# Mutating a minibinder against ApaG

The target was the protein ApaG from Pseudomonadota: MDSFTTKTYSEITHAIRVSATPFFIDEESSHEQSQYLWAYQIRIENLSPHEVQLKRRHWEILDAYGHKQLIDGDGIIGQQPTIKPGDAIEYTSSAPLPTPSGVMQGYYVMVSNTGEELEVTIPAFSLDSPYQARIIN

The starting minibinder was: LSEETKEIVKELAEEILEKIKEEDPDIELVEVYVVEDEDIPDDELEFIGVLKKGKKTFVFYAHAKYNPDDEKYNYEAILSELKPN

A model of the two together, with the target as the first chain:
Amino acid sequence: MDSFTTKTYSEITHAIRVSATPFFIDEESSHEQSQYLWAYQIRIENLSPHEVQLKRRHWEILDAYGHKQLIDGDGIIGQQPTIKPGDAIEYTSSAPLPTPSGVMQGYYVMVSNTGEELEVTIPAFSLDSPYQARIIN
Amino acid sequence: LSEETKEIVKELAEEILEKIKEEDPDIELVEVYVVEDEDIPDDELEFIGVLKKGKKTFVFYAHAKYNPDDEKYNYEAILSELKPN
């Protein structure tokens, strides 16, 4: 059993805190085949006095060669959850890259119970792996 | 991150694994991550376990808090199957 560290990235937008905790899945990766997999847990905490509903997600995923992948879709993991004031939700998803490092960032589109549409920032976070030291520029 | 903290997390992850194996005896814990965050109180730990069952990958996210009366960490973990973005 191997043991590593990671960290949580966090940002507050419109009194909504989004936190991302990335971690490398070595068992599902192949350095020999240039296939690298990360998972990331997202926590969304509603610090506002208004109920919000998550409607859409937008992700930008940048690999070590500067190639960008965009994801734009409805909800998260097939759901458009509502978050009451003081509550939080959590989910985990994954992202494959052809490089041993990269960066993810993005935003959610939420609608408050006042009808206001909010763009809630997902903090930029690094996708790091044990294989980064072997990249030859 | 101290060696004491790493050992505590290893112990707790093994306890969580044993509970998961009660329902899934073939599941294997393959990686553990300790979450480092300034906002985590000194008496709390957050850590992540990566598990394999056949071709499927599962993760648990755990929160633990030290109970000085029992001199033990109490923990909760949420297990989920890893899904693509």

Every structure and binding outcome below was computed rather than measured.

## Step 1: T57→M, K83→Y, P84→Q and N85→P

Once these four mutations were made, the predicted interaction was severely undermined, and the starting design remained the incumbent. Binder T57 had hydrogen-bonded to target E28, and the tail's backbone to target S93 and S94. Proline has no amide hydrogen to donate, so N85→P may have loosened the tail, but no reliable complex emerged to confirm this.

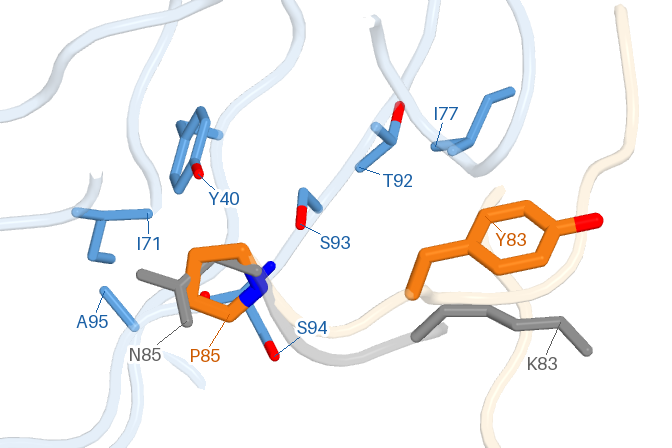
Binder N85→P and K83→Y near target Y40, I71, S93 and S94, with old side chains gray, new ones orange and target residues blue. In every panel, a dashed line is a polar contact in that particular model; the text goes by what most predictions agree on, which may be fewer bonds.

## Step 2: E14→Q, E36→A, I48→R and I78→L

This set rendered the binder far less potent in prediction, with no dependable binding mode. Binder E14 and I78 had only grazed the target, whereas E36 had touched target T5 and I48 target F23. Placing arginine's charge against that aromatic ring was one plausible cause.

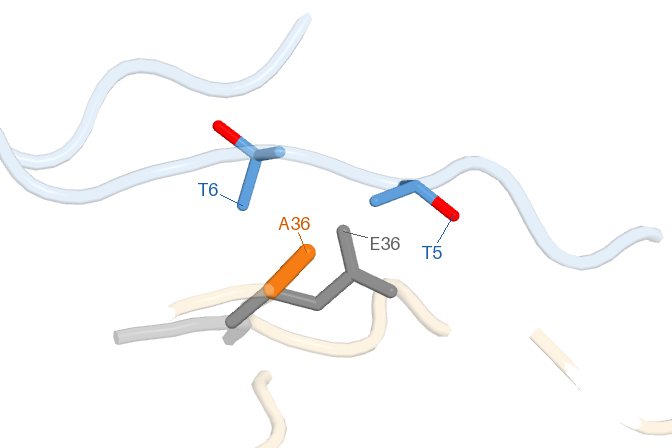
Binder E36→A beside target T5 and T6.

## Step 3: K10→A

With K10→A, the modelled binder became neither tighter nor weaker. This helix position lost its contact with target M1, which apparently contributed little.

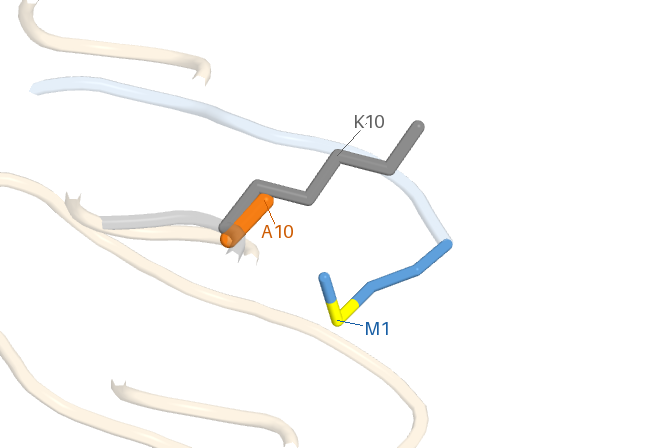
Binder K10→A beside target M1.

## Step 4: E31→S, Y33→K, V59→A and L82→E

Predicted binding for this combination was far worse than the incumbent's, and its placement was uncertain. Binder E31 had touched target D26; Y33, target F4, F23 and F24; V59, target F23; and L82, target A39. Stripping away so much hydrophobic surface probably hurt, though no single mutation could be blamed.

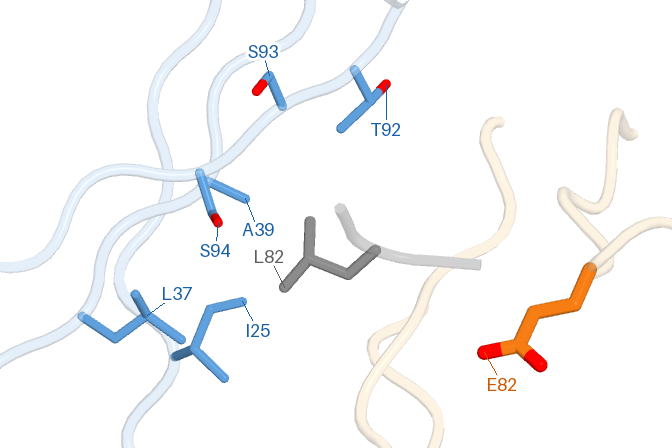
Binder L82→E, laid onto the earlier design's pose, near target A39, S93 and S94.

## Step 5: L29→M

L29→M against the incumbent was a predicted tie. Both hydrophobic side chains reached from the binder's first strand to target M1, and leucine stayed.

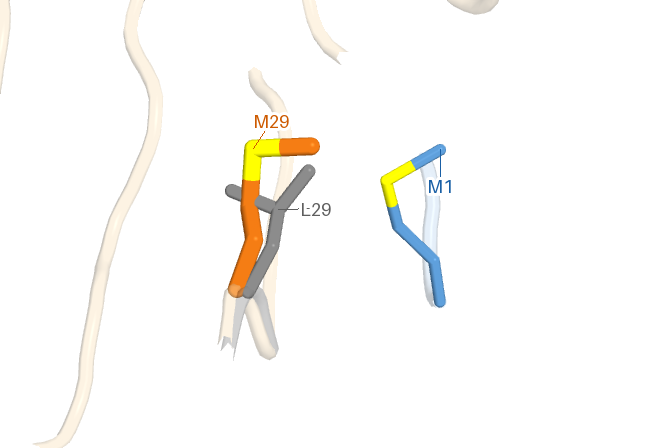
Binder L29→M beside target M1.

## Step 6: E36→Y

For E36→Y, the computed verdict was impairment. This first-strand position kept its backbone hydrogen bond to target T6 but lost contact with target T5, suggesting that the bulky ring fitted less well along the paired strands.

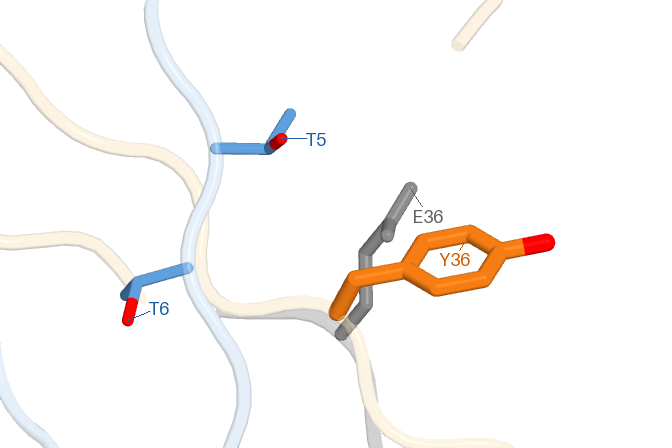
Binder E36→Y beside target T5 and T6.

## Step 7: V35→I

Once V35→I was made, the predicted interaction was undermined. Isoleucine still met target T21 from the first strand, but binder Y61 no longer did. The extra methyl group may have crowded a snug site.

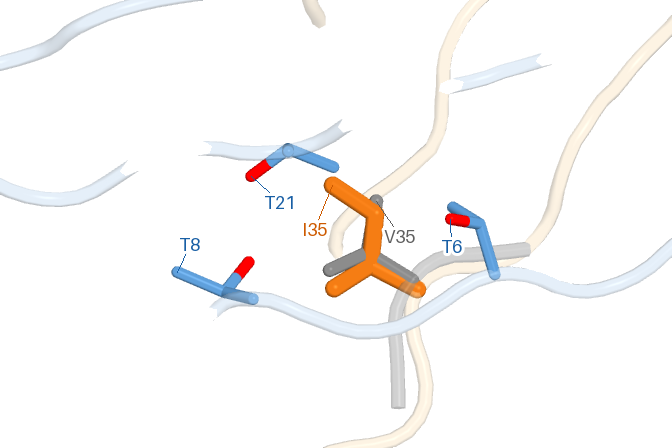
Binder V35→I near target T6, T8 and T21.

## Step 8: V35→H

V35→H rendered the modelled binder far less potent, leaving no credible complex. Histidine, larger and more polar, presumably could not occupy valine's place against target T21.

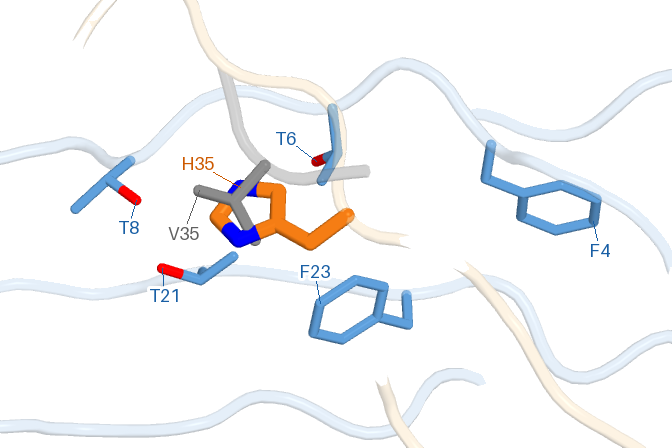
Binder V35→H near target F4, T6, T21 and F23.

## Step 9: K10→E

Once K10→E was introduced, expected binding became neither tighter nor weaker. Glutamate kept the contact with target M1 and added a hydrogen bond to target S3 without evident benefit, so lysine stayed.

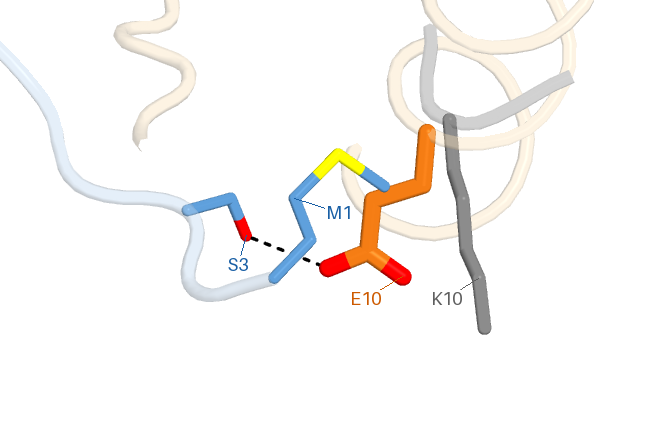
Binder K10→E beside target M1 and S3.

## Step 10: V30→R

Predicted binding for V30→R was about equal to the incumbent's. Arginine lay against target E27, as valine had, and added a salt bridge. Such pairs often gain little where water competes for the charges, perhaps the case here. Valine was retained.

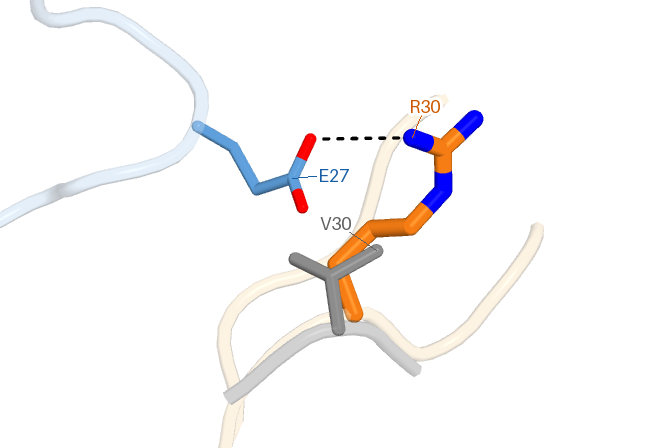
Binder V30→R beside target E27.

## Step 11: V35→L

Between V35→L and the incumbent, the predicted advantage went to the incumbent. Leucine reached target T6 as well as T21, but binder Y61 lost target T21 and binder V50 lost target I25. Again, a larger residue seemed to displace its neighbours.

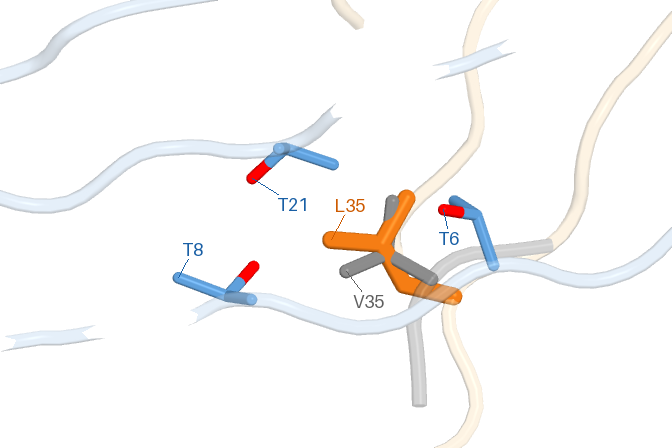
Binder V35→L near target T6, T8 and T21.

## Step 12: E31→Q

For E31→Q, the computed verdict was a large improvement, and the variant became the incumbent. The first-strand glutamate had pressed its negative charge against target D26, in an acidic loop. Glutamine kept that packing and hydrogen-bonded to the backbone of target F24 and D26 instead of D26 and E27. Removing the repulsion while preserving hydrogen bonds probably explained the gain, which came although binder V30 lost target E27.

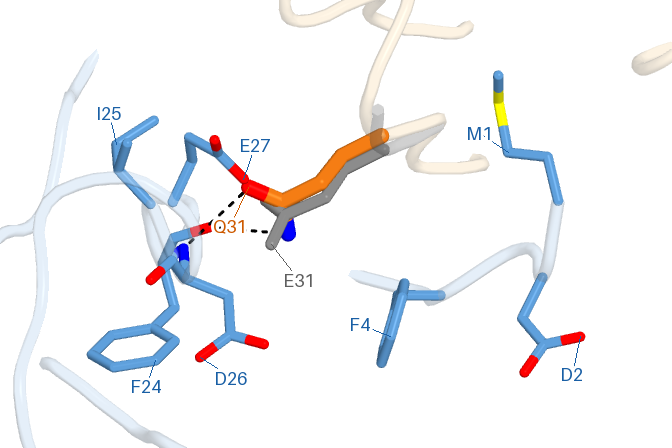
Binder E31→Q near target F24, D26 and E27.

## Step 13: H63→R

Once H63→R was made, the predicted interaction was strengthened, and the mutation was carried forward. Histidine, on the binder's third strand, had made no lasting contact. The longer arginine formed a salt bridge with target E90, apparently outweighing repulsion from nearby target R43.

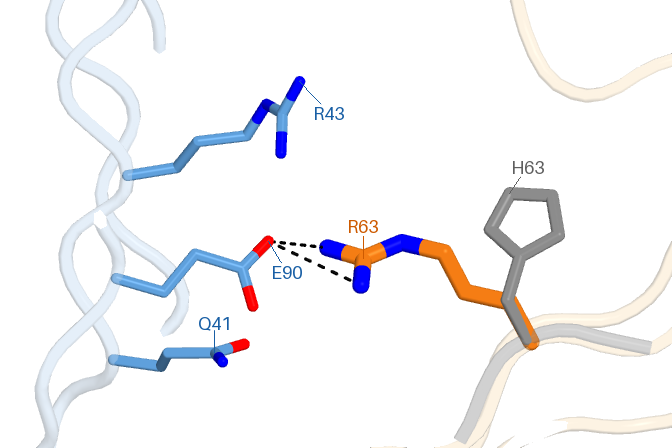
Binder H63→R near target Q41, R43 and E90.

## Step 14: L1→V

L1→V rendered the binder neither more nor less potent in prediction and was set aside. Either residue at the binder's N-terminus rested against target T5.

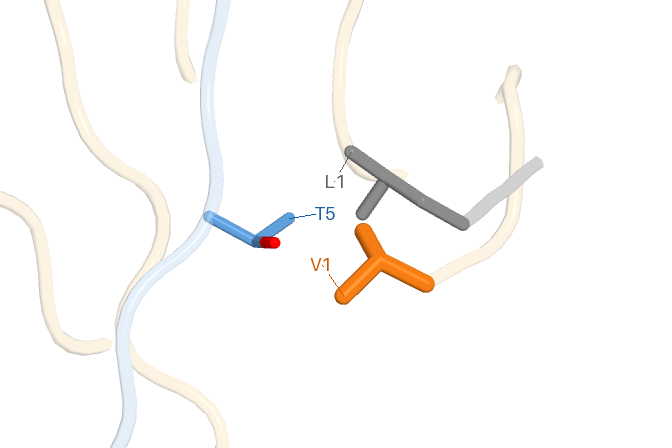
Binder L1→V beside target T5.

## Step 15: Y33→Q, I48→S, K52→R and L82→Y

With these mutations, the modelled binder became much weaker. Binder Q33 kept the hydrogen bond to target F24 but lost packing against target T5, T6 and F24. Binder S48 still touched target F23, and R52 still paired with target E27, while Y82 left target I25 and A39 for L37, T92 and S93. Binder V50 and V59 also lost contacts. Thinner hydrophobic packing was a likely cause, though the mutations' effects could not be separated.

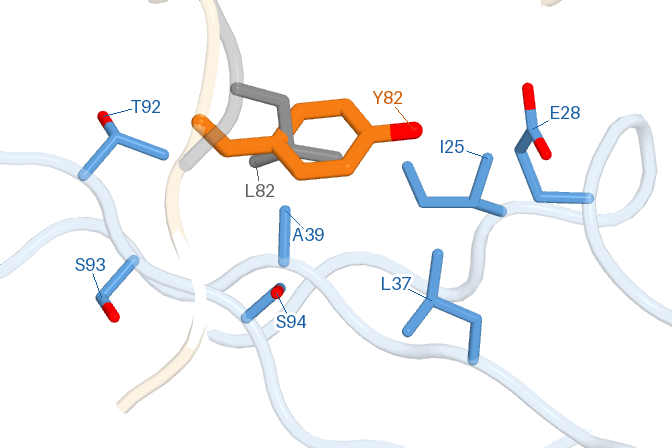
Binder L82→Y near target I25, L37, A39 and T92.

## Step 16: V30→K

Predicted binding for V30→K roughly matched that of the incumbent, which stood. Lysine restored contact with target E27, while binder K52 moved its salt bridge from target E27 to E28, seemingly an even trade.

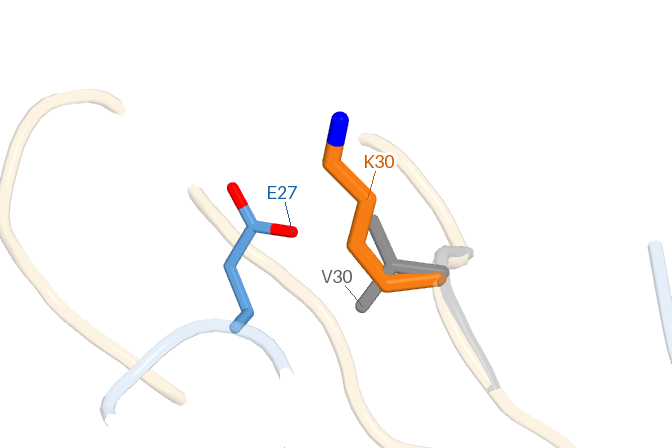
Binder V30→K beside target E27.

## Step 17: L1→V, I16→V, V30→K and L82→P

Against the incumbent, the predicted advantage went to this variant, and all four mutations were kept. Binder V1 touched target T5, K30 touched target E27, and V16, in the helix, stayed off the interface. In the tail, P82 kept target A39 and exchanged target I25 and S94 for T92. Among other shifts, binder E36 gained a backbone hydrogen bond to target T8, extending the strand pairing. Since L1→V and V30→K had each been neutral, the gain plausibly came from L82→P, I16→V or the combination.

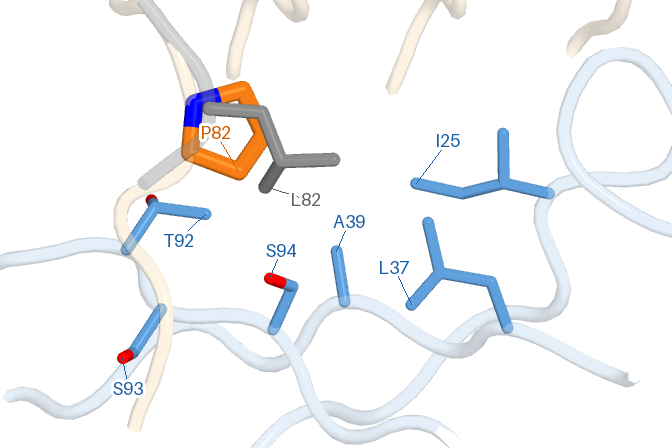
Binder L82→P near target I25, A39, T92 and S94.

## Step 18: V35→I, D37→N, R63→Y and P82→W

For this set, the computed verdict was severe impairment. Binder N37 preserved the loop contact with target T8, but Y63 forfeited the salt bridge to target E90, and W82 left target T92 for E28 and L37. With I35 present, binder Y61 again lost target T21. Earlier steps cast suspicion on positions 35 and 63, without clearing the others.

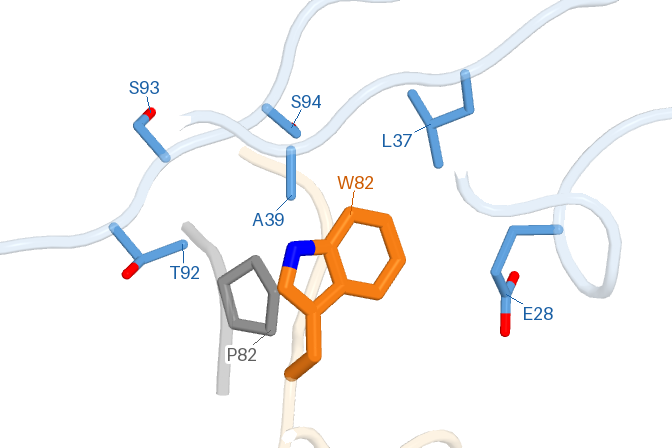
Binder P82→W near target E28, L37, A39 and T92.

## The resulting design

The best design came from step 17: VSEETKEIVKELAEEVLEKIKEEDPDIELKQVYVVEDEDIPDDELEFIGVLKKGKKTFVFYARAKYNPDDEKYNYEAILSEPKPN

It carried L1→V, I16→V, V30→K, E31→Q, H63→R and L82→P, and was predicted to bind far better than the start, in a confidently modelled complex.

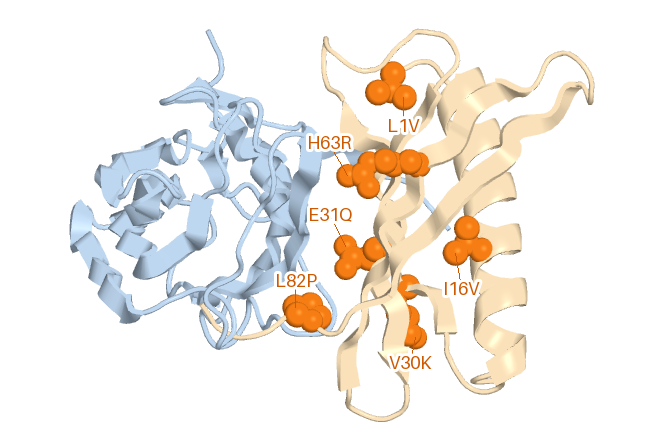
The final complex, with the target pale blue, the binder pale orange and side chains that differ from the start as orange spheres.

The predictions favored a binder held by backbone hydrogen bonds in two places: residues 32–36 along target F4, T6 and T8, and the tail along target T92–S94. Binder Y33, I48, V50 and V59 covered target F23 with aromatic and aliphatic side chains, while V35 and Y61 shared target T21. The clearest preferences were for neutral glutamine at binder position 31, beside target D26; arginine at 63, within reach of target E90; and compact valine at 35.

The predictions disfavored a negative charge at binder position 31, larger residues at 35 and tyrosine at 36. Combinations that made the hydrophobic patch polar, rewrote residues 83–85 or put charged or aromatic residues at 82 also fared badly, whereas positions 1, 10, 29 and 30 tolerated every replacement tried.